# Editing a nanobody against an anti-sigma-factor antagonist

The target is an anti-sigma-factor antagonist from Acidothermus.

Target sequence: MTTMTADSLGSVSTTVLADGIVVRLGGSLDAASLPELRAALLTERPEGRDDVLVDASRVTEVHERALAILVAAVSWAEQTGGRLQFAAMSPALAETARYFAVHDLLPLLPGPGGRAERAALTVAGDGC

Starting nanobody, numbered sequentially along the chain: QVQLVETGGGLVQAGGSLRLSCVASGGNVIIVTMGWFRQAPGKERDFVAGIIWKSGETYYQDSVKGRFTISRDNAKNTVYLQMNSLKPEDTAVYYCKADFIDLDEEPYFLDVWGRGTLVTVSS

In silico complex, binder last:
């Protein structure tokens, strides 16, 4: 078996929180990633978990179909009464989004590194 | 399926104006861009003007800047091309194009062209 680099393997992980979810994306998001992306981002959510925060800082490559899912997920969250925002985007994701003219459809949180002082869903009661 | 219907073409004298409309209908989609291309007899289809749907940012071929204006009506899924100070060189079939993400099964990028509307500018 050939050992694959991190650049050739996509990852999707989800952390469920009291009022939303955090989805962490990494690696090369390609055809193999689509089922996990759909499951994480294009699924109905229980009441009170309508907000999605995406950390895409470790994405090294995003294929066209994966990008389409990311854009669809923003629309899906709005249709279901929530919203989806990116906490961070890698340069690779940002460049591909611009190439496909969807950069304005992927909302990034304001502030350093894409973090917002009051948009951190998970850390509102943290360490205090 | 998304369909594009252009209207507003016709015959006009040089120096005149026309307004083209293109209505996108059907399909479960997210519109990414809409725009206009034109094809004069014996030539390739050339970009004229485009608009990024969400932001409203516009782009124009150099030869039409200052004379043509692209705009949109989000509620009607309609793009317009206001053509002023028309010249005989603007004579062409004008095609509407939409780029979108199709949501019916799996999200994916797709584009569709209209059938075109003829603009004839007489000297």
């Amino acid at each position: 078996m050939t050992t694959m680099t991190a650049d050739s393997l996509g990852s999707v992980s989800t952390t469920v929180l009291a009022d939303g979810i955090v989805v962490r994306l990494g690696g090369s998001l390609d055809a193999a990633s689509l089922p996990e992306l759909r499951a994480a981002l294009l699924t109905e959510r229980p009441e009170g978990r309508d907000d999605v925060l995406v950390d895409a800082s470790r994405v090294t490559e995003v294929h066209e179909r994966a990008l389409a899912i990311l854009v669809a997920a923003v629309s899906w969250a709005e249709q279901t009464g929530g919203r989806l925002q990116f906490a961070a985007m890698s340069p690779a994701l940002a460049e591909t989004a611009r190439y496909f003219a969807v950069h304005d459809l992927l909302p990034l949180l304001p502030g350093p590194g894409g973090r917002a002082e009051r948009a951190a869903l998970t850390v509102a009661g943290d360490g205090c | 399926q998304v369909q594009l219907v252009e209207t507003g073409g016709g015959l006009v004298q040089a120096g005149g104006s026309l307004r083209l409309s293109c209505v996108a209908s059907g399909g479960n989609v997210i519109i990414v861009t809409m725009g206009w291309f034109r094809q004069a007899p014996g030539k390739e289809r050339d970009f004229v003007a485009g608009i990024i749907w969400k932001s409203g940012e516009t782009y124009y071929q150099d030869s039409v800047k200052g004379r043509f204006t692209i705009s949109r009506d989000n509620a009607k899924n309609t793009v317009y091309l206001q053509m002023n100070s028309l010249k005989p060189e603007d004579t062409a079939v004008y095609y509407c194009k939409a780029d979108f993400i199709d949501l019916d099964e799996e999200p994916y990028f797709l584009d569709v062209w209209g059938r075109g509307t003829l603009v004839t500018v007489s000297s």

Every structure and outcome here is predicted, and none is measured.

## CDR3 and the target's helices

Suppose we begin by swapping in p.Ile101Val/p.Glu105Lys: would that be an upgrade for binding? No, a predicted downgrade. The binder's Ile101 rests against target Ala68 and Val71, and valine reaches the same residues with one carbon fewer. Binder position 105 makes no lasting contact as glutamate or lysine. Thinner hydrophobic packing may be the cost, although the charge reversal could also matter.

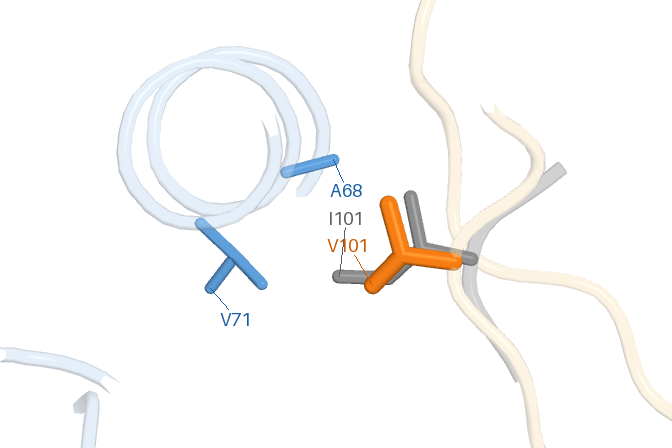
The p.Ile101Val edit, with the old side chain in gray, the new one in orange and target Ala68 and Val71 in blue. Only one of the repeated predictions is pictured each time, with dashes for its possible hydrogen bonds; the text follows the consensus of the predictions, so the two can differ.

Can you tell me how binding shifts, if at all, with p.Glu106Asp/p.Leu110Ser? It shifts upward in the prediction, and this becomes the best design so far. The binder's Glu106 only grazes target Leu34 and Arg38, whereas the shorter aspartate settles against Arg38 in a salt bridge. Binder position 110 stays off the target, while Ile30 and Ser55 lose their packing with target Ser75 and Asp104, respectively. The new charge pair is a plausible cause, but both edits arrive together and both carry forward.

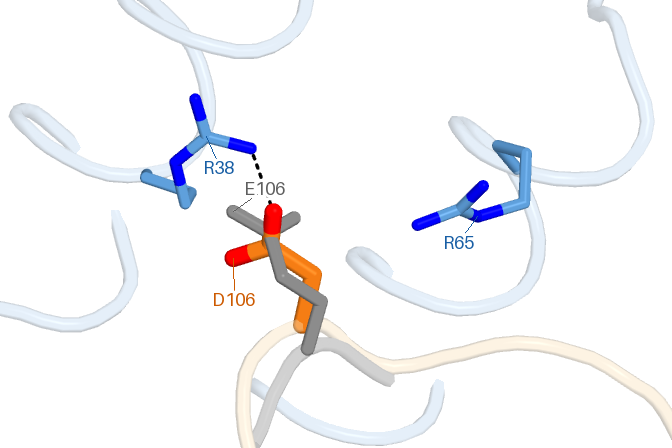
The p.Glu106Asp edit near target Arg38 and Arg65, with the old binder laid onto the new pose.

Does p.Lys97Ile/p.Phe109Ile leave binding better or worse than in the best design so far? Far worse, by prediction. The binder's Phe109 spreads its ring across target Glu64, Leu67, Ala68, Phe100 and Val102, of which isoleucine keeps only Glu64 and Phe100. The pose moves, and binder Lys54 and Asp106 lose packing with target Asp104 and Arg38. Since binder position 97 holds no contact either way, an underfilled hydrophobic site seems the likelier explanation.

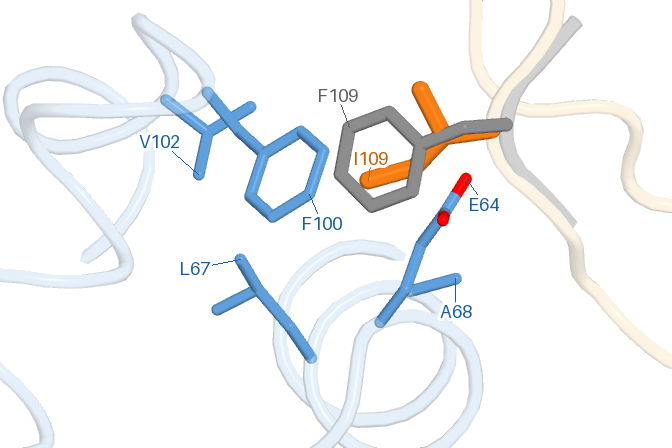
The p.Phe109Ile edit among target Glu64, Leu67, Ala68, Phe100 and Val102.

## Contacts across the three loops

How would you describe the impact of p.Lys54Asn/p.Asp106Val? Negligible, most likely: predicted binding is about equal, and neither edit is kept. The binder's Asn54 stays against target Leu105 but leaves Asp104. Its Val106 trades the salt bridge for contact with target Ile69 and a backbone hydrogen bond to Arg65. Meanwhile, binder Glu105 picks up target Arg38 through a salt bridge and a backbone hydrogen bond, so one acid may be standing in for another.

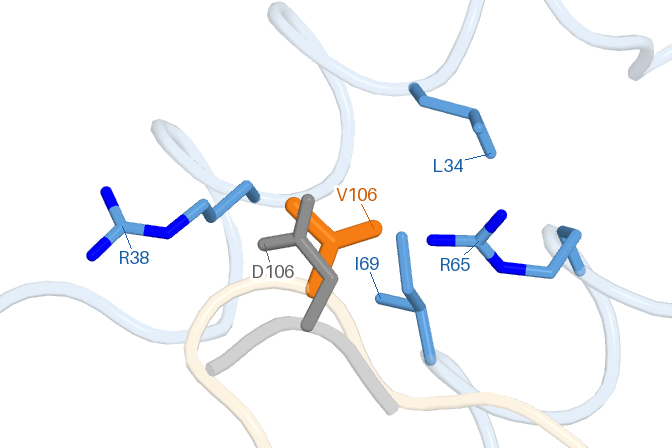
The p.Asp106Val edit with target Leu34, Arg38, Arg65 and Ile69.

Does p.Ile30Val/p.Tyr59Pro make this a better binder? No, it is predicted to make a worse one. The pose shifts, binder residue 30 moves from target Val71 to Leu105, and binder Asp106 no longer nestles against target Arg38. Binder position 59 has no stable contact before or after, but proline can distort a strand, so either edit could be responsible.

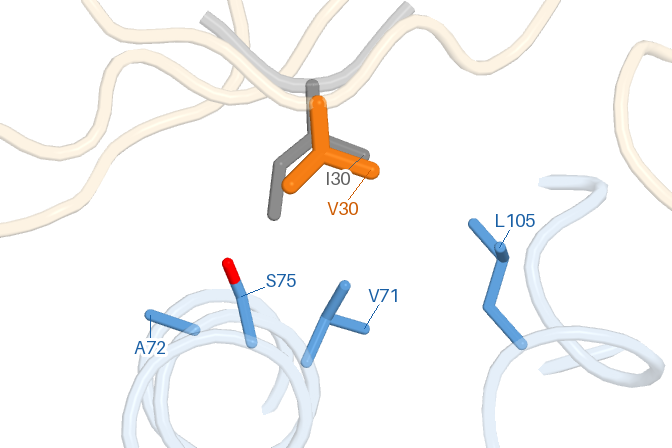
The p.Ile30Val edit with target Val71, Ala72, Ser75 and Leu105.

Suppose the next round brings p.Ile101Val/p.Pro107Gly: is that an upgrade? No, a large computed downgrade. The binder's Pro107 sits among target Leu42, Ala68, Ile69 and Ala72, with a backbone hydrogen bond to Arg65, while its Ile101 covers target Ala68 and Val71. The variant cannot be placed reliably, so its contacts are unknown. Glycine removes both the ring's surface and its stiffness, which may compound the shortening at 101.

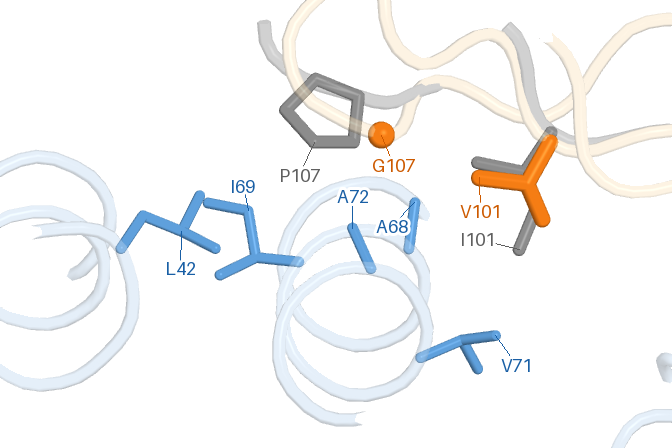
The p.Ile101Val/p.Pro107Gly variant laid onto the earlier pose, by target Leu42, Ala68, Ile69, Val71 and Ala72.

Which way, if any, does binding shift with p.Ile30Val/p.Lys54Asn? It is expected to shift downward. Where binder Ile30 leans on target Val71, valine merely brushes Val71, Ser75 and Leu105. The binder's Asn54 keeps target Leu105 and exchanges packing against Asp104 for a hydrogen bond to its backbone. That asparagine also appears in the earlier neutral pair, so suspicion falls on the shorter residue at 30, without proof.

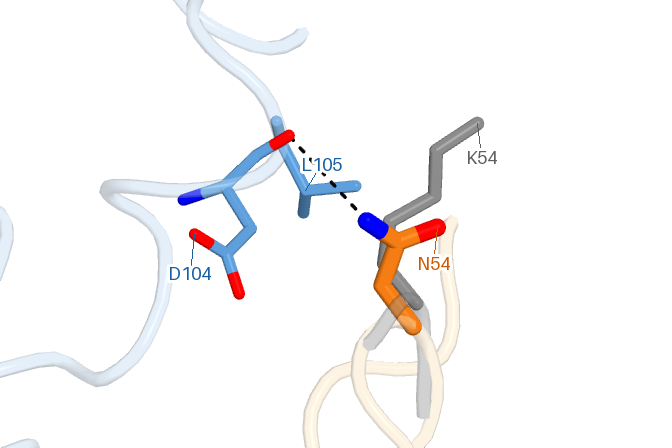
The p.Lys54Asn edit beside target Asp104 and Leu105.

Is binding better or worse with p.Ile52Phe/p.Phe109Asp? Far worse than in the best design so far, the prediction says. Beforehand, binder Ile52 touches target Ala101, and binder Phe109 fills the patch around target Leu67, Phe100 and Val102. Afterward, no trustworthy arrangement emerges. Burying an aspartate in that greasy patch, near target Glu64, is probably costly, and a bulky ring at 52 may add crowding.

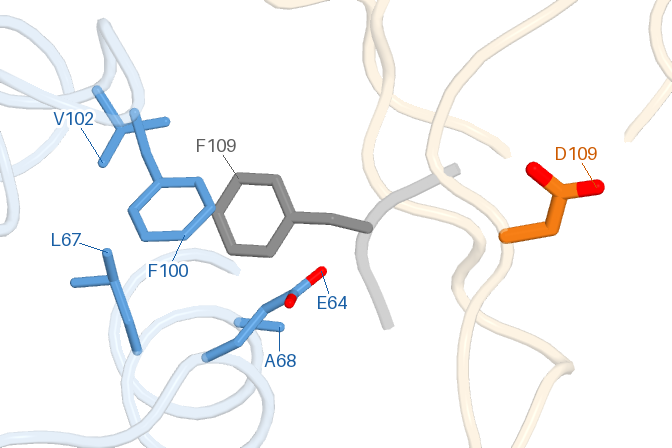
The p.Phe109Asp edit laid onto the earlier pose, among target Glu64, Leu67, Ala68, Phe100 and Val102.

What impact would you expect from p.Ile31Arg/p.Ile52Leu? Positive, as modelled, and both edits join the best design so far. The binder's Arg31 skims target Leu105, where isoleucine makes no lasting contact. At binder position 52, packing against target Ala101 gives way to faint contact with Ala101, His103 and Asp104.

These light touches hardly explain the gain, which may come through neighbors. Binder Ser55 adds packing and a backbone hydrogen bond with target Asp104, and binder Ile30 reaches target Ala72 as binder Leu103 leaves it.

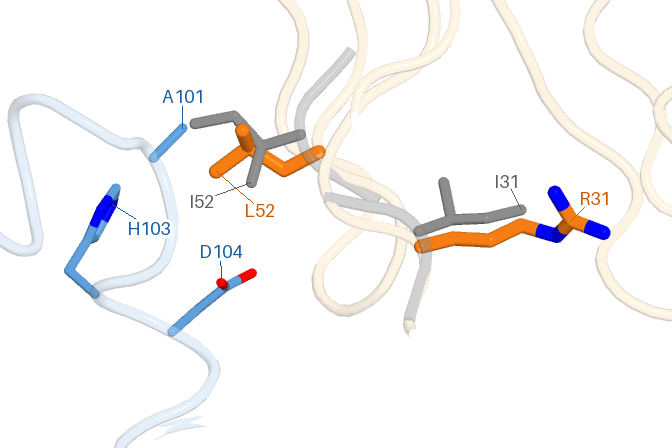
The p.Ile31Arg/p.Ile52Leu edits with target Ala101, His103 and Asp104.

Does p.Arg31Glu/p.Pro107Ser give us a better binder? No, a far worse one by prediction. Binder Arg31 has only its light touch on target Leu105 to lose, whereas binder Pro107 is seated among target Leu42, Ala68, Ile69 and Ala72. The variant has no dependable placement. A polar, more flexible serine presumably suits that nonpolar seat poorly, though the charge reversal is not tested separately.

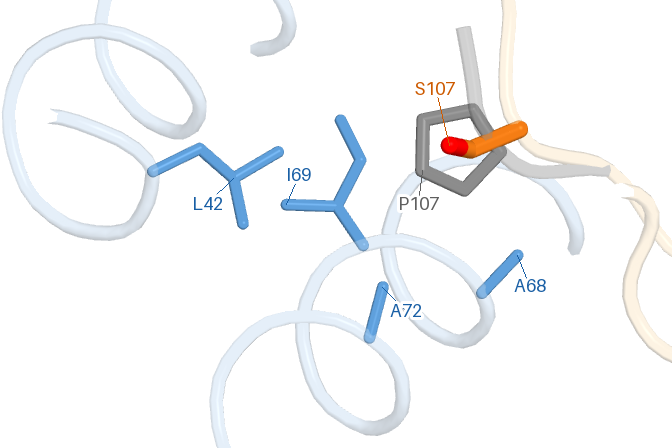
The p.Pro107Ser edit laid onto the earlier pose, facing target Leu42, Ala68, Ile69 and Ala72.

## Around target Val71 and Ala72

Suppose someone swaps in p.Ile30Leu/p.Val32Trp: would binding get an upgrade? No, a steep predicted downgrade. The binder's Trp32 keeps valine's contacts with target Ala101 and Val102, adding Leu105 and a hydrogen bond to the Ala101 backbone. Yet binder Leu30 holds target Val71 without Ala72, and binder Ser55 loses its packing and backbone hydrogen bond with target Asp104. The large ring may win its contacts at its neighbors' expense.

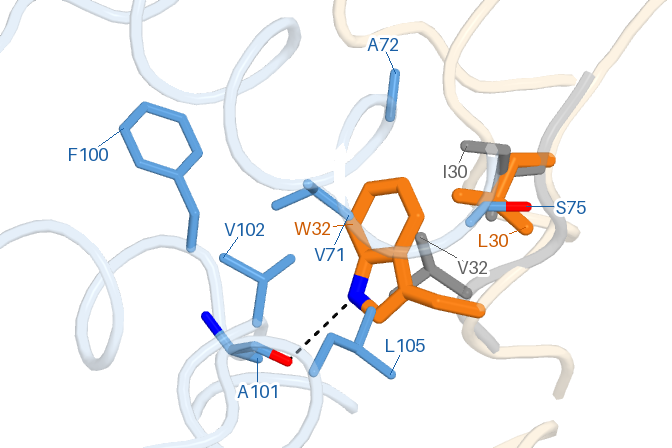
The p.Ile30Leu/p.Val32Trp edits near target Val71, Ala72, Ala101, Val102 and Leu105, with the old binder laid onto the new pose.

Can you say how binding moves with p.Ile101Pro/p.Pro107Ser? Sharply downward, as computed. The edits replace binder Ile101, which lies on target Ala68 and Val71, and the proline seated by target Leu42 and Ile69. No credible pose is left to inspect. Stiffening CDR3 at one point while loosening it at another could change the shape it presents to the helix.

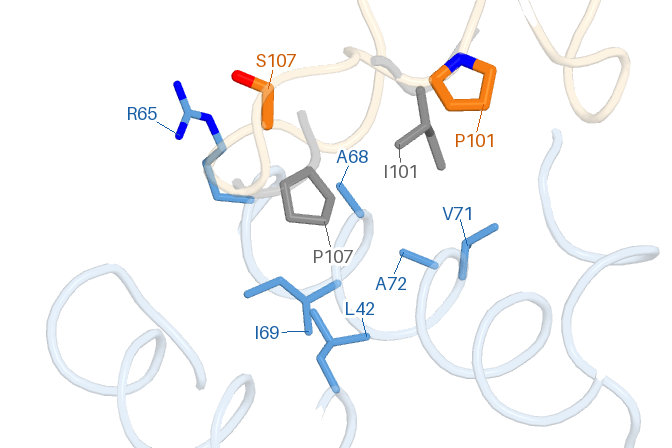
The p.Ile101Pro/p.Pro107Ser variant laid onto the earlier pose, with target Leu42, Arg65, Ala68, Ile69, Val71 and Ala72.

Would you call p.Ile101Met/p.Tyr108Asp better or worse than the best design so far? Its predicted binding is far worse. Binder Met101 retains target Ala68 and Val71. Binder Asp108 lies against target Arg65, as the tyrosine does, and adds a salt bridge, but also sits near the like charge of target Glu64.

Elsewhere, binder Leu103 regains target Ala72, while binder Val32, Asp106 and Phe109 lose packing with target Ala101, Arg38 and Phe100, respectively. Repulsion and a looser fit may outweigh the new bridge.

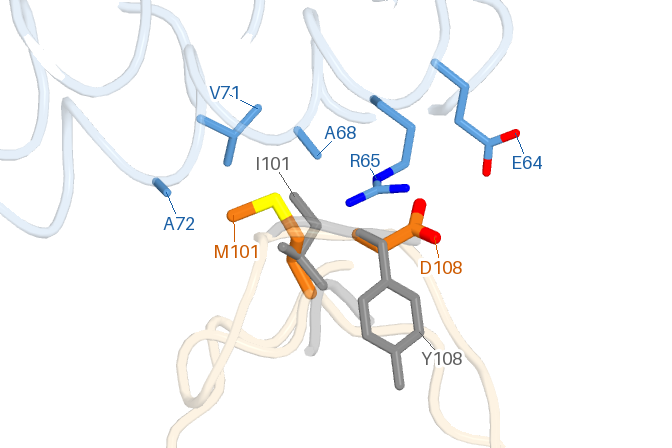
The p.Ile101Met/p.Tyr108Asp edits with target Glu64, Arg65, Ala68, Val71 and Ala72.

How would you judge the impact of p.Arg31Val/p.Pro107Leu? Strongly negative in the prediction. Binder Leu107 keeps target Ile69 and Ala72 and makes a backbone hydrogen bond to Arg65, but misses Leu42 and Ala68. Next door, binder Asp106 lets go of target Arg38, salt bridge included, and binder Val31 lacks arginine's faint touch on target Leu105. Hydrophobicity alone seems insufficient at 107, where proline may also position its neighbor.

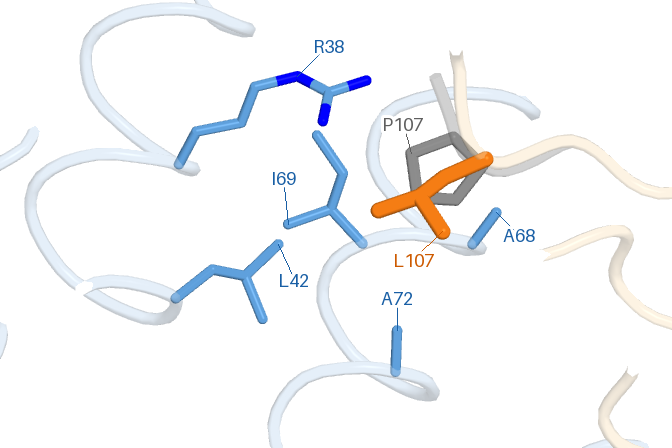
The p.Pro107Leu edit by target Arg38, Leu42, Ala68, Ile69 and Ala72, with the old binder laid onto the new pose.

Does p.Ile30Leu/p.Ile101Val improve the binder? No, it is modelled as much worse. Both residues still meet target Val71, but Leu30 loses target Ala72 and Val101 loses target Ala68. Binder Leu103 returns to Ala72 without rescuing the result. Alanines protrude very little, so reaching them probably depends on the exact length and branching of a side chain.

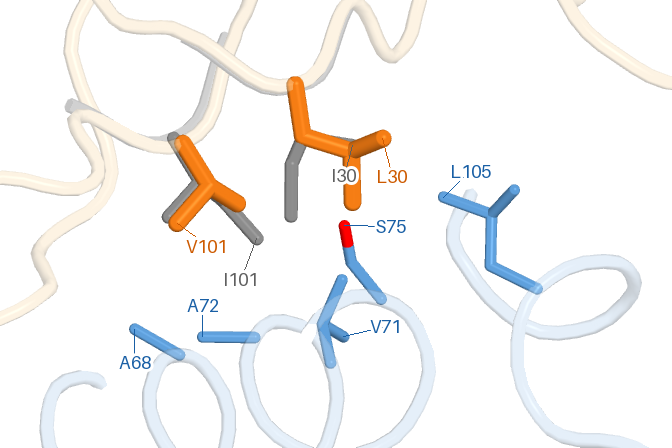
The p.Ile30Leu/p.Ile101Val edits with target Ala68, Val71, Ala72, Ser75 and Leu105.

Suppose a round introduces p.Ile30Leu/p.Ser55Tyr: is that an upgrade? No, a predicted downgrade. Binder Leu30 again keeps target Val71 and misses Ala72, while binder Tyr55 touches target Asp104 without serine's hydrogen bonds. Binder Lys54 gains a salt bridge to target Glu78, but binder Glu57 approaches the similarly charged Asp104. Lost packing, lost hydrogen bonds and repulsion could each contribute.

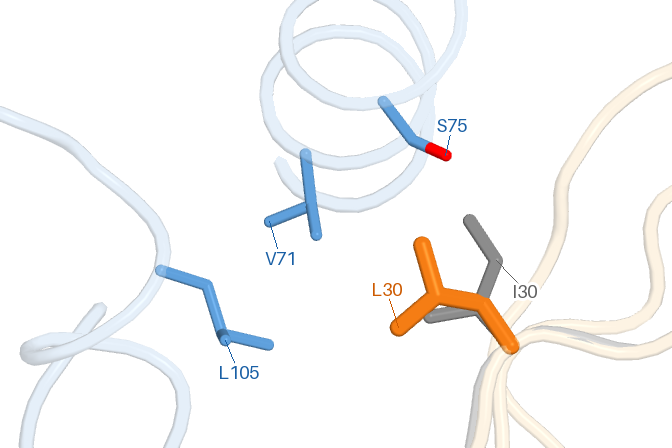
The p.Ile30Leu edit near target Val71, Ser75 and Leu105, with the old binder laid onto the new pose.

## The whole interface

The best design overall carries p.Ile31Arg/p.Ile52Leu/p.Glu106Asp/p.Leu110Ser. It is predicted to bind far better than the start, with a confidently modelled interface.

Final sequence: QVQLVETGGGLVQAGGSLRLSCVASGGNVIRVTMGWFRQAPGKERDFVAGILWKSGETYYQDSVKGRFTISRDNAKNTVYLQMNSLKPEDTAVYYCKADFIDLDEDPYFSDVWGRGTLVTVSS

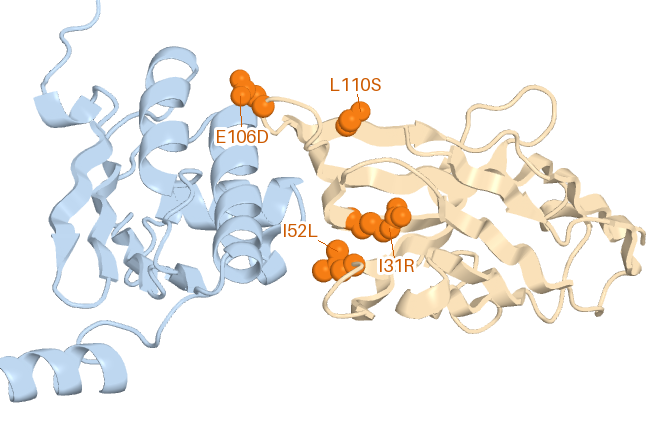
The final complex, with the target in pale blue, the binder in pale orange and side chains that differ from the start as orange spheres.

So what does this target want? Edits come in pairs throughout, so lessons about single positions are inferences. The predictions favor a closely fitted hydrophobic center: an aromatic Phe109 against target Leu67, Phe100 and Val102, a rigid Pro107 against target Leu42 and Ile69, and isoleucines at 30 and 101 around target Val71. They also favor keeping a compact Val32 by target Ala101 and Tyr108 along target Arg65.

At the edges, they favor an acid that reaches target Arg38, as binder Asp106 does, and a small hydrogen-bonding residue at 55 facing target Asp104. The binder's Arg31, Leu52 and Ser110 accompany predicted gains with little or no direct contact.

The predictions argue against acids at binder positions 108 and 109, bulky rings at 32, 52 and 55, replacing Pro107 or Phe109, and even conservative swaps at 30 and 101. An added contact is worth little in these models if the surrounding fit is lost.